The chemical problem at this site is how to cover a largely greasy stretch of β-strands and loops. Nonpolar side chains gain from being shielded from water, but any polar group buried alongside them needs a new hydrogen-bonding partner. The target is an IrrE N-terminal-like domain-containing protein from Bacillota, possibly just one domain of it, and the binder is a 114-residue nanobody. All the structures and binding outcomes here come from computation, and none has been measured.

Target sequence: MGDDIPKIVNRLIKKHGTNNPFDLCKCLGYTVLFCELPDCTNGFYQYVIRNNIIYINNDRSEREQHIICGHELGHGILHKKTNSIYLDTRTFFKTSTFETEADRFSAELLIREDVKNFEGLCIHRIAKILNVPERFVELKYQ

Starting nanobody: QVQLVESGGGLVQAGGSLRLSCAASGSDGDFEFLGWYRQAPGKQRELVAAIVSQSIKAYADSVKGRFTLSRDNAKNTVYLQMNSLKPEDTAVYYCNVFSTGDYWGQGTQVTVSS

Predicted complex (target, then binder):
């Protein structure tokens, strides 16, 4: 299950010629919307009336919005049987298998560098170089 | 059954404003999702604005800052205020509600002349 995520991401990038999550959304027919959300909430994913919709918090930086888009796309690709529900901001803070898989999907998508490029560097330093959360470095190279 | 009636479309000069209305009948006002879609000739239908869980208002990048959703719960009506209109906004606009079922309005034409 988690072992399949790198293969899924590699196939998507190869098929569509991009690792940019916004470009992939266009290719895959995903709609991206921007909204005001509580500061504790980065975004959410909804499947409604055969539409895949990604919601991104307006007040995040451009890089953070790429990370969020990749995470929510991960939900759409990996958890596509999840129905639309009322969103509670607290739901997105649960550390669950689904959230870890979506983070892994986003990490695989956004980090394309071989681990050998970072030989001798600690996770903190690699995350700074790549401009991603440390958790993404851990998920990608673990 | 829920019935949706859109209104407020028309011809307007670039830079102008229109307010679209989506009036629902046969509904208790509860919806999981309400969306405004548009379809220009020869293009795929696209979602440009939505209300999620009756409260969260979300917009496509192409319209954010120009389009604003609002509600009048007494009239069971959702409005799409469209400001700073561009010729690229020309399309048929559809209201969509998802609740116990999937409901669509008939569409209203918006034409923005240069």
């Amino acid at each position: 299950m988690g072992d399949d995520i790198p293969k899924i991401v590699n196939r998507l990038i190869k098929k569509h010629g991009t690792n940019n999550p916004f470009d992939l959304c266009k290719c895959l027919g995903y709609t991206v919307l921007f909204c005001e959300l509580p500061d504790c909430t980065n975004g959410f994913y909804q499947y409604v009336i055969r539409n895949n919709i990604i919601y991104i918090n307006n007040d995040r930086s451009e890089r953070e919005q790429h990370i969020i888009c990749g995470h929510e796309l991960g939900h759409g690709i990996l958890h596509k049987k999840t129905n639309s529900i009322y969103l509670d901001t607290r739901t997105f803070f649960k550390t669950s298998t689904f959230e870890t898989e979506a983070d892994r999907f986003s990490a695989e998508l956004l980090i394309r560098e071989d681990v050998k490029n970072f030989e001798g560097l600690c996770i903190h330093r690699i995350a700074k170089i790549l401009n991603v959360p440390e958790r993404f470095v851990e998920l990608k190279y673990q | 059954q829920v019935q949706l009636v859109e209104s407020g479309g028309g011809l307007v000069q670039a830079g102008g404003s229109l307010r679209l209305s989506c009036a629902a009948s046969g509904s208790d006002g509860d919806f999981e999702f309400l969306g405004w879609y548009r379809q220009a000739p020869g293009k795929q239908r696209e979602l440009v604005a939505a209300i999620v869980s009756q409260s969260i208002k979300a917009y496509a990048d192409s319209v954010k800052g120009r389009f604003t959703l609002s509600r009048d719960n007494a009239k069971n009506t959702v409005y799409l205020q469209m400001n700073s209109l561009k010729p690229e906004d020309t399309a048929v606009y559809y209201c969509n509600v998802f609740s116990t079922g999937d409901y669509w309005g008939q569409g209203t034409q918006v034409t923005v002349s240069s």

Residues are numbered sequentially along each chain, without an antibody numbering scheme. In the starting model, the binder's CDR2 lies across the target's strands, with V52, I56 and A58 against a patch formed by target L33, C35, L37, F44 and Y55. Binder F33, F98 and D102 gather around target V48, I49 and I53, and the framework joins in through Y37, L47, D61 and K64. Each mutant is made from, and compared with, the best design so far, which we call the template.

Here's what I56L does to this binder: it leaves predicted affinity about where it was. In CDR2, isoleucine rests against target C35, L37 and F44, and leucine reaches the same residues. The side chains are isomers, equally large and similarly greasy, so the patch appears to tolerate moving the branch point. The template keeps I56.

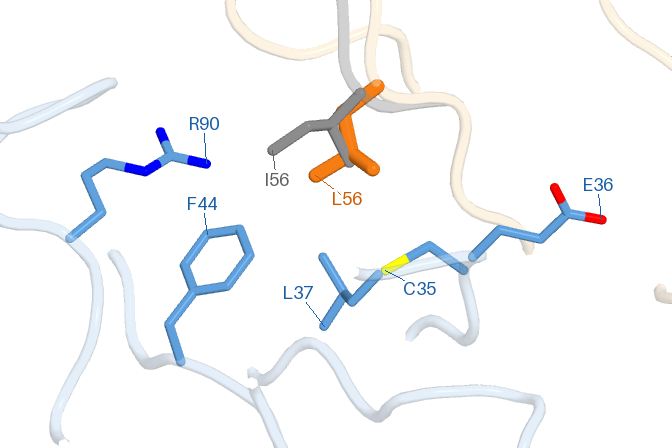
I56L beside target C35, L37 and F44, with the old side chain in gray, the new one in orange and target residues in blue. In every panel, a dashed line is a polar contact in that particular model; only those that persist from model to model count as bonds in the text.

Swap in A58M and the nanobody ends up a far weaker binder in the prediction. The methyl group of this CDR2 alanine nestles among target L33, C35 and Y55. With methionine, the model cannot settle on a reliable placement for the binder, so there are no new contacts to read. The likely explanation is that the space fits a methyl and little more. Alanine stays.

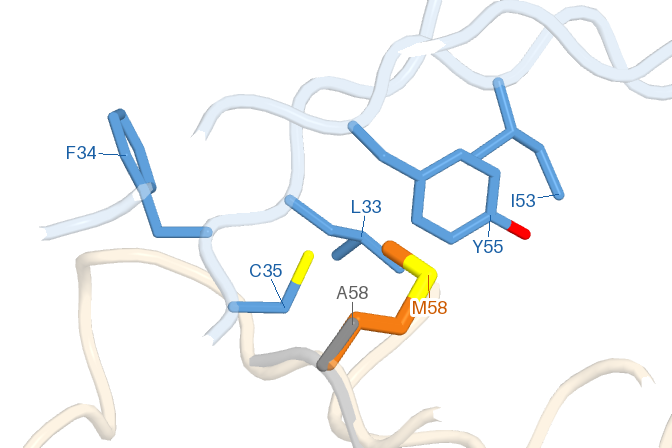
A58M laid onto the template's pose, near target L33, C35 and Y55.

Predicted engagement of the target by the I56T variant wanes sharply, and again no trustworthy complex emerges. Threonine keeps isoleucine's β-branch but is shorter and carries a hydroxyl. Against target C35, L37 and F44, that probably means less nonpolar surface covered and a polar group poorly accommodated. Since leucine is tolerated, greasy bulk seems to matter more than branching.

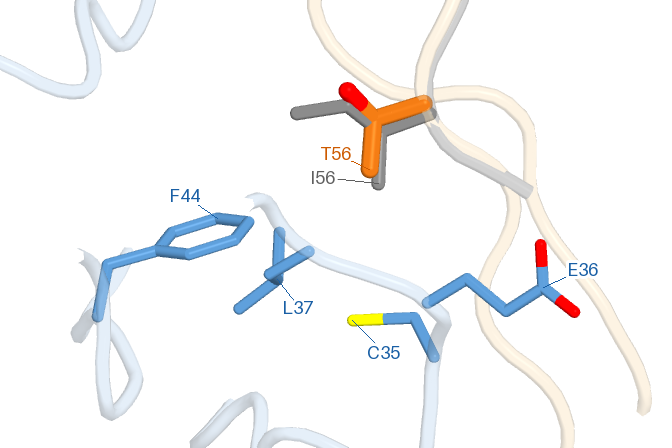
I56T laid onto the template's pose, near target C35, L37 and F44.

Here's what A50T does: it lowers predicted affinity by a wide margin. A50, in CDR2, only grazes target L33, and the mutant yields no dependable binding arrangement. A light contact need not mean spare room. Threonine's extra methyl and hydroxyl may crowd the interface or disturb neighboring binder side chains, though the contacts cannot say which. The template is unchanged.

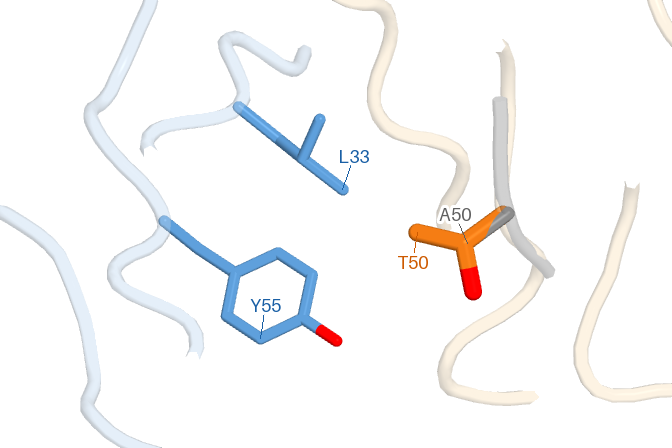
A50T laid onto the template's pose, with target L33 and Y55.

Swap in D102Y and the nanobody becomes a stronger predicted binder. This CDR3 position touches target I49 both before and after, so the difference presumably lies in the quality of the contact. Aspartate sets a charge beside a hydrocarbon side chain, whereas tyrosine offers it a broad aromatic face. D102Y is carried forward into the template.

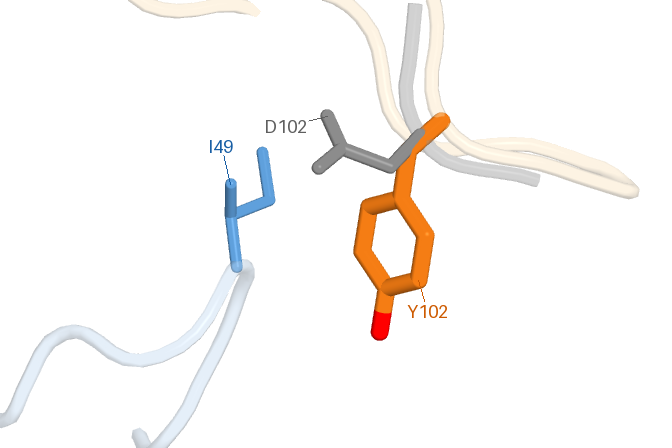
D102Y next to target I49.

Modelled engagement by the I56M variant wanes. Methionine keeps isoleucine's contacts with target C35, L37 and F44 and also reaches Y55, a reminder that touching more does not guarantee a better fit. A long, flexible chain may cost more to immobilize and fill the patch less snugly than the compact isoleucine or leucine. I56 remains.

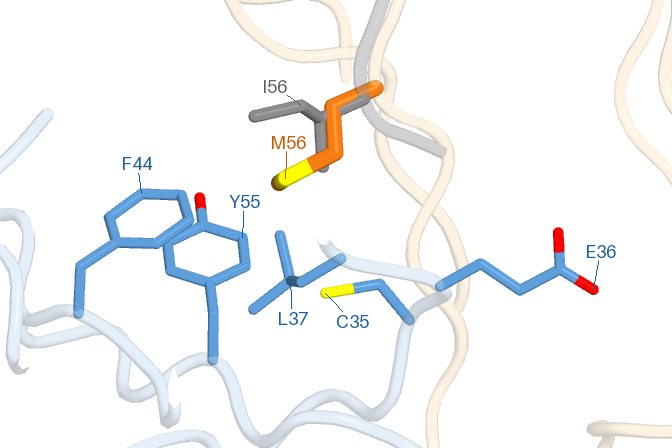
I56M among target C35, L37, F44 and Y55.

Here's what V52I does to the binder: it lowers the computed affinity. Valine, in CDR2, lies against the rings of target F44 and Y55, while isoleucine retains Y55 but loses F44. The added carbon apparently forces the side chain to sit differently, spoiling its fit against the aromatic pair. We keep valine.

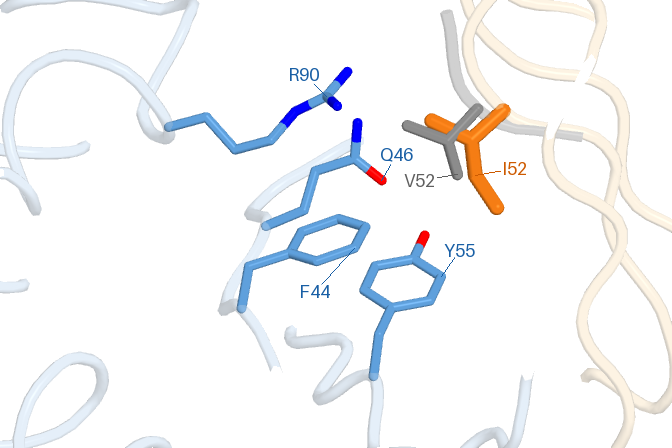
V52I with target F44, Q46 and Y55.

Swap in Y102L and the result is a weaker predicted binder. Leucine still meets target I49, but the hydrogen bond from binder Y37 to target N51 disappears elsewhere in the interface. Being nonpolar is evidently not enough at position 102, and tyrosine's flat ring or its hydroxyl may supply something leucine lacks. Y102 stays.

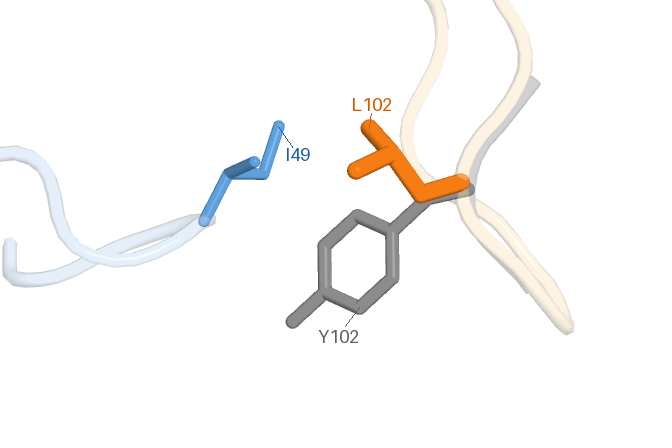
Y102L next to target I49.

Engagement by the N96E variant intensifies in the prediction. Asparagine, at the base of CDR3, touches target I49, whereas glutamate makes no persistent contact with the target, so the contacts do not explain the gain. An effect on the loop's shape or on longer-range electrostatics is possible, but that is conjecture. N96E joins D102Y in the template.

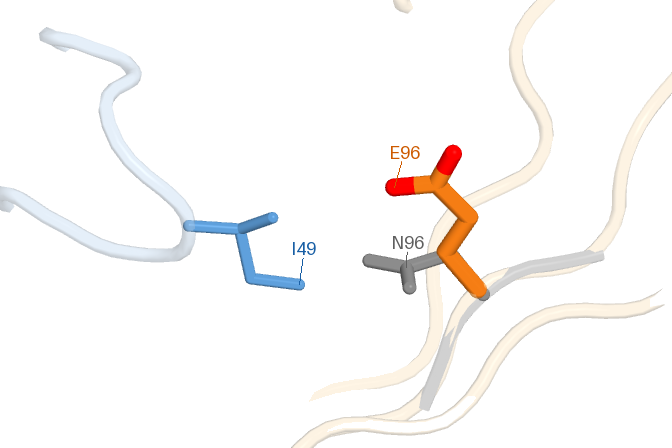
N96E near target I49.

Here's what S55E does: it keeps predicted affinity essentially unchanged. Neither serine nor glutamate at this CDR2 position holds a lasting contact with the target. The new charge can probably stay in water, where it costs little and earns little. The template retains serine.

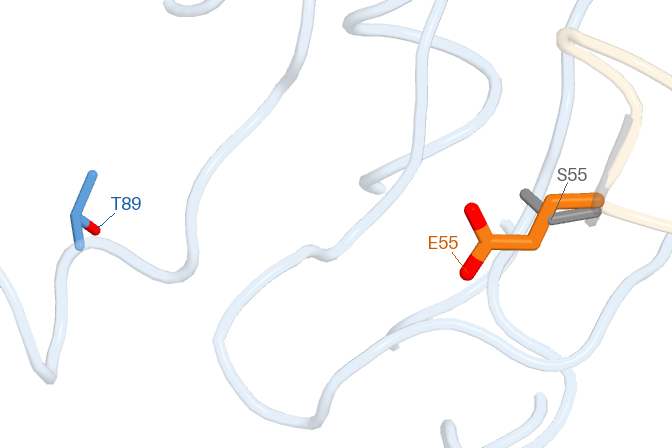
S55E with target T89.

Swap in Y59R and the nanobody is expected to bind more weakly. This CDR2 residue forms a backbone-to-backbone hydrogen bond with target F34, and the bond survives the mutation, so the contacts leave the loss unexplained. The tyrosine ring may help support this stretch of the binder in a way that flexible, charged arginine does not. Y59 is kept.

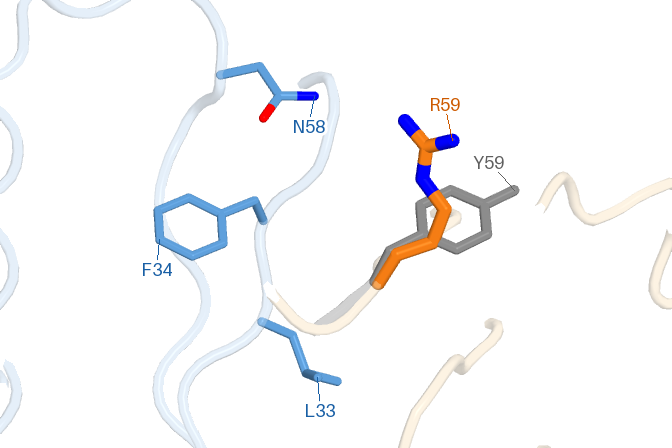
Y59R near target L33, F34 and N58.

Predicted engagement by the E32K variant persists at about the same level. This CDR1 position has no stable contact with the target as either glutamate or lysine, although in the mutant binder E96 comes to touch target I49. Indifference to a full charge reversal suggests that position 32 contributes little electrostatically. The template keeps E32.

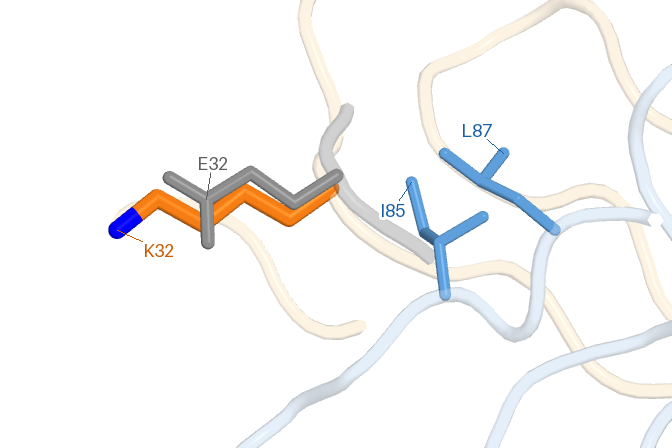
E32K with target I85 and L87.

Here's what F98L does to this binder: it makes little difference to modelled affinity. Phenylalanine, in CDR3, spans target V48 and I49, while the smaller leucine touches only I49. The V48 contact appears dispensable from this position, perhaps because binder F33 also covers that residue. With nothing gained, F98 stays.

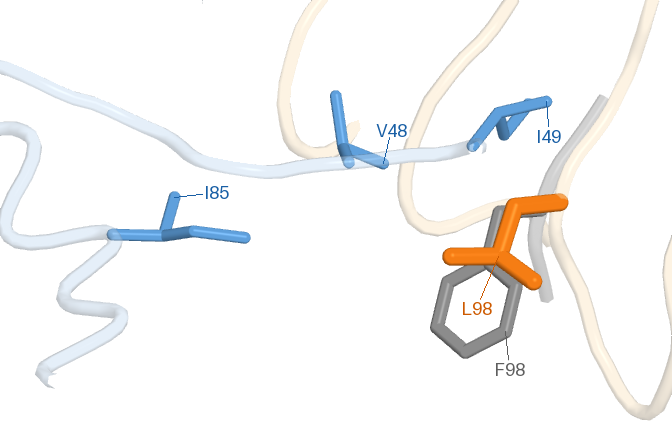
F98L near target V48, I49 and I85.

Swap in Y102L, now on the template carrying E96, and the nanobody again ends up a weaker predicted binder. Leucine keeps the contact with target I49, and this time no hydrogen bond is lost elsewhere. That argues against the Y37 bond being the whole explanation earlier, and points toward tyrosine itself suiting this spot better. Y102 is retained.

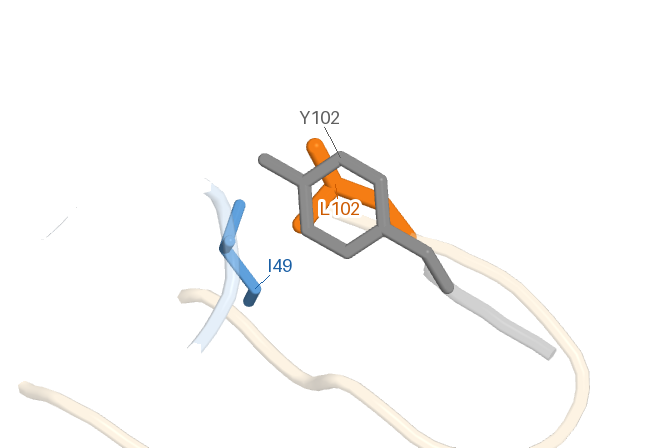
Y102L beside target I49, in the design carrying E96.

Computed engagement by the F98Y variant holds roughly steady. Tyrosine lies against target V48 and I49 just as phenylalanine does, and its hydroxyl presumably finds room without finding a useful partner. Together with the leucine result, this suggests that position 98 accepts a range of bulky side chains. The template keeps F98.

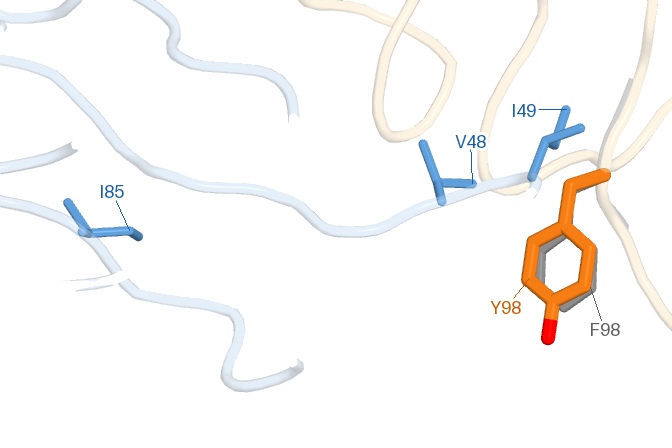
F98Y near target V48, I49 and I85.

The best design overall is the starting nanobody with D102Y and N96E. It is predicted to bind far better than the start, although confidence in its modelled interface is only moderate.

Final nanobody: QVQLVESGGGLVQAGGSLRLSCAASGSDGDFEFLGWYRQAPGKQRELVAAIVSQSIKAYADSVKGRFTLSRDNAKNTVYLQMNSLKPEDTAVYYCEVFSTGYYWGQGTQVTVSS

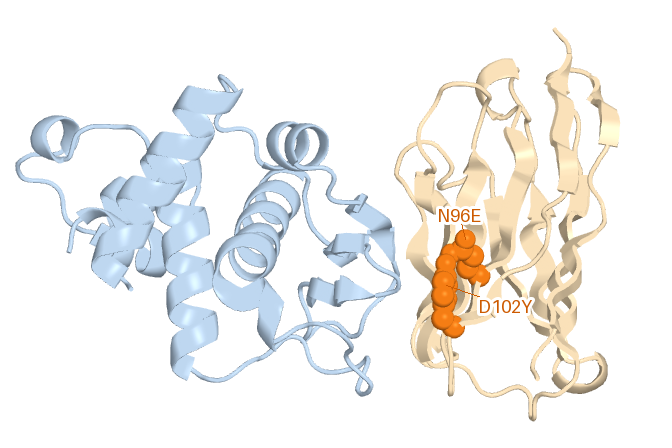
The whole final complex, with the target in pale blue, the binder in pale orange and the side chains that differ from the start as orange spheres.

What the predictions favor against this target is a closely fitted, nonpolar CDR2 over target L33, C35, L37, F44 and Y55. That means alanine at binder positions 50 and 58, valine at 52, and isoleucine or leucine at 56. Position 59 does better with tyrosine than arginine, even though its hydrogen bond to target F34 uses the backbone. Binder F33, Y37, L47, D61 and K64 also carry the modelled interface, but they were never varied, so their preferences are unknown.

Around target I49, the predictions favor tyrosine at binder position 102 and, for unclear reasons, glutamate at 96. Position 98 accepts phenylalanine, tyrosine or leucine, and the charge changes at 32 and 55 matter little. The things to avoid are extra bulk at 50, 52 and 58, a small polar or long flexible side chain at 56, and aspartate or leucine in place of the ring at 102.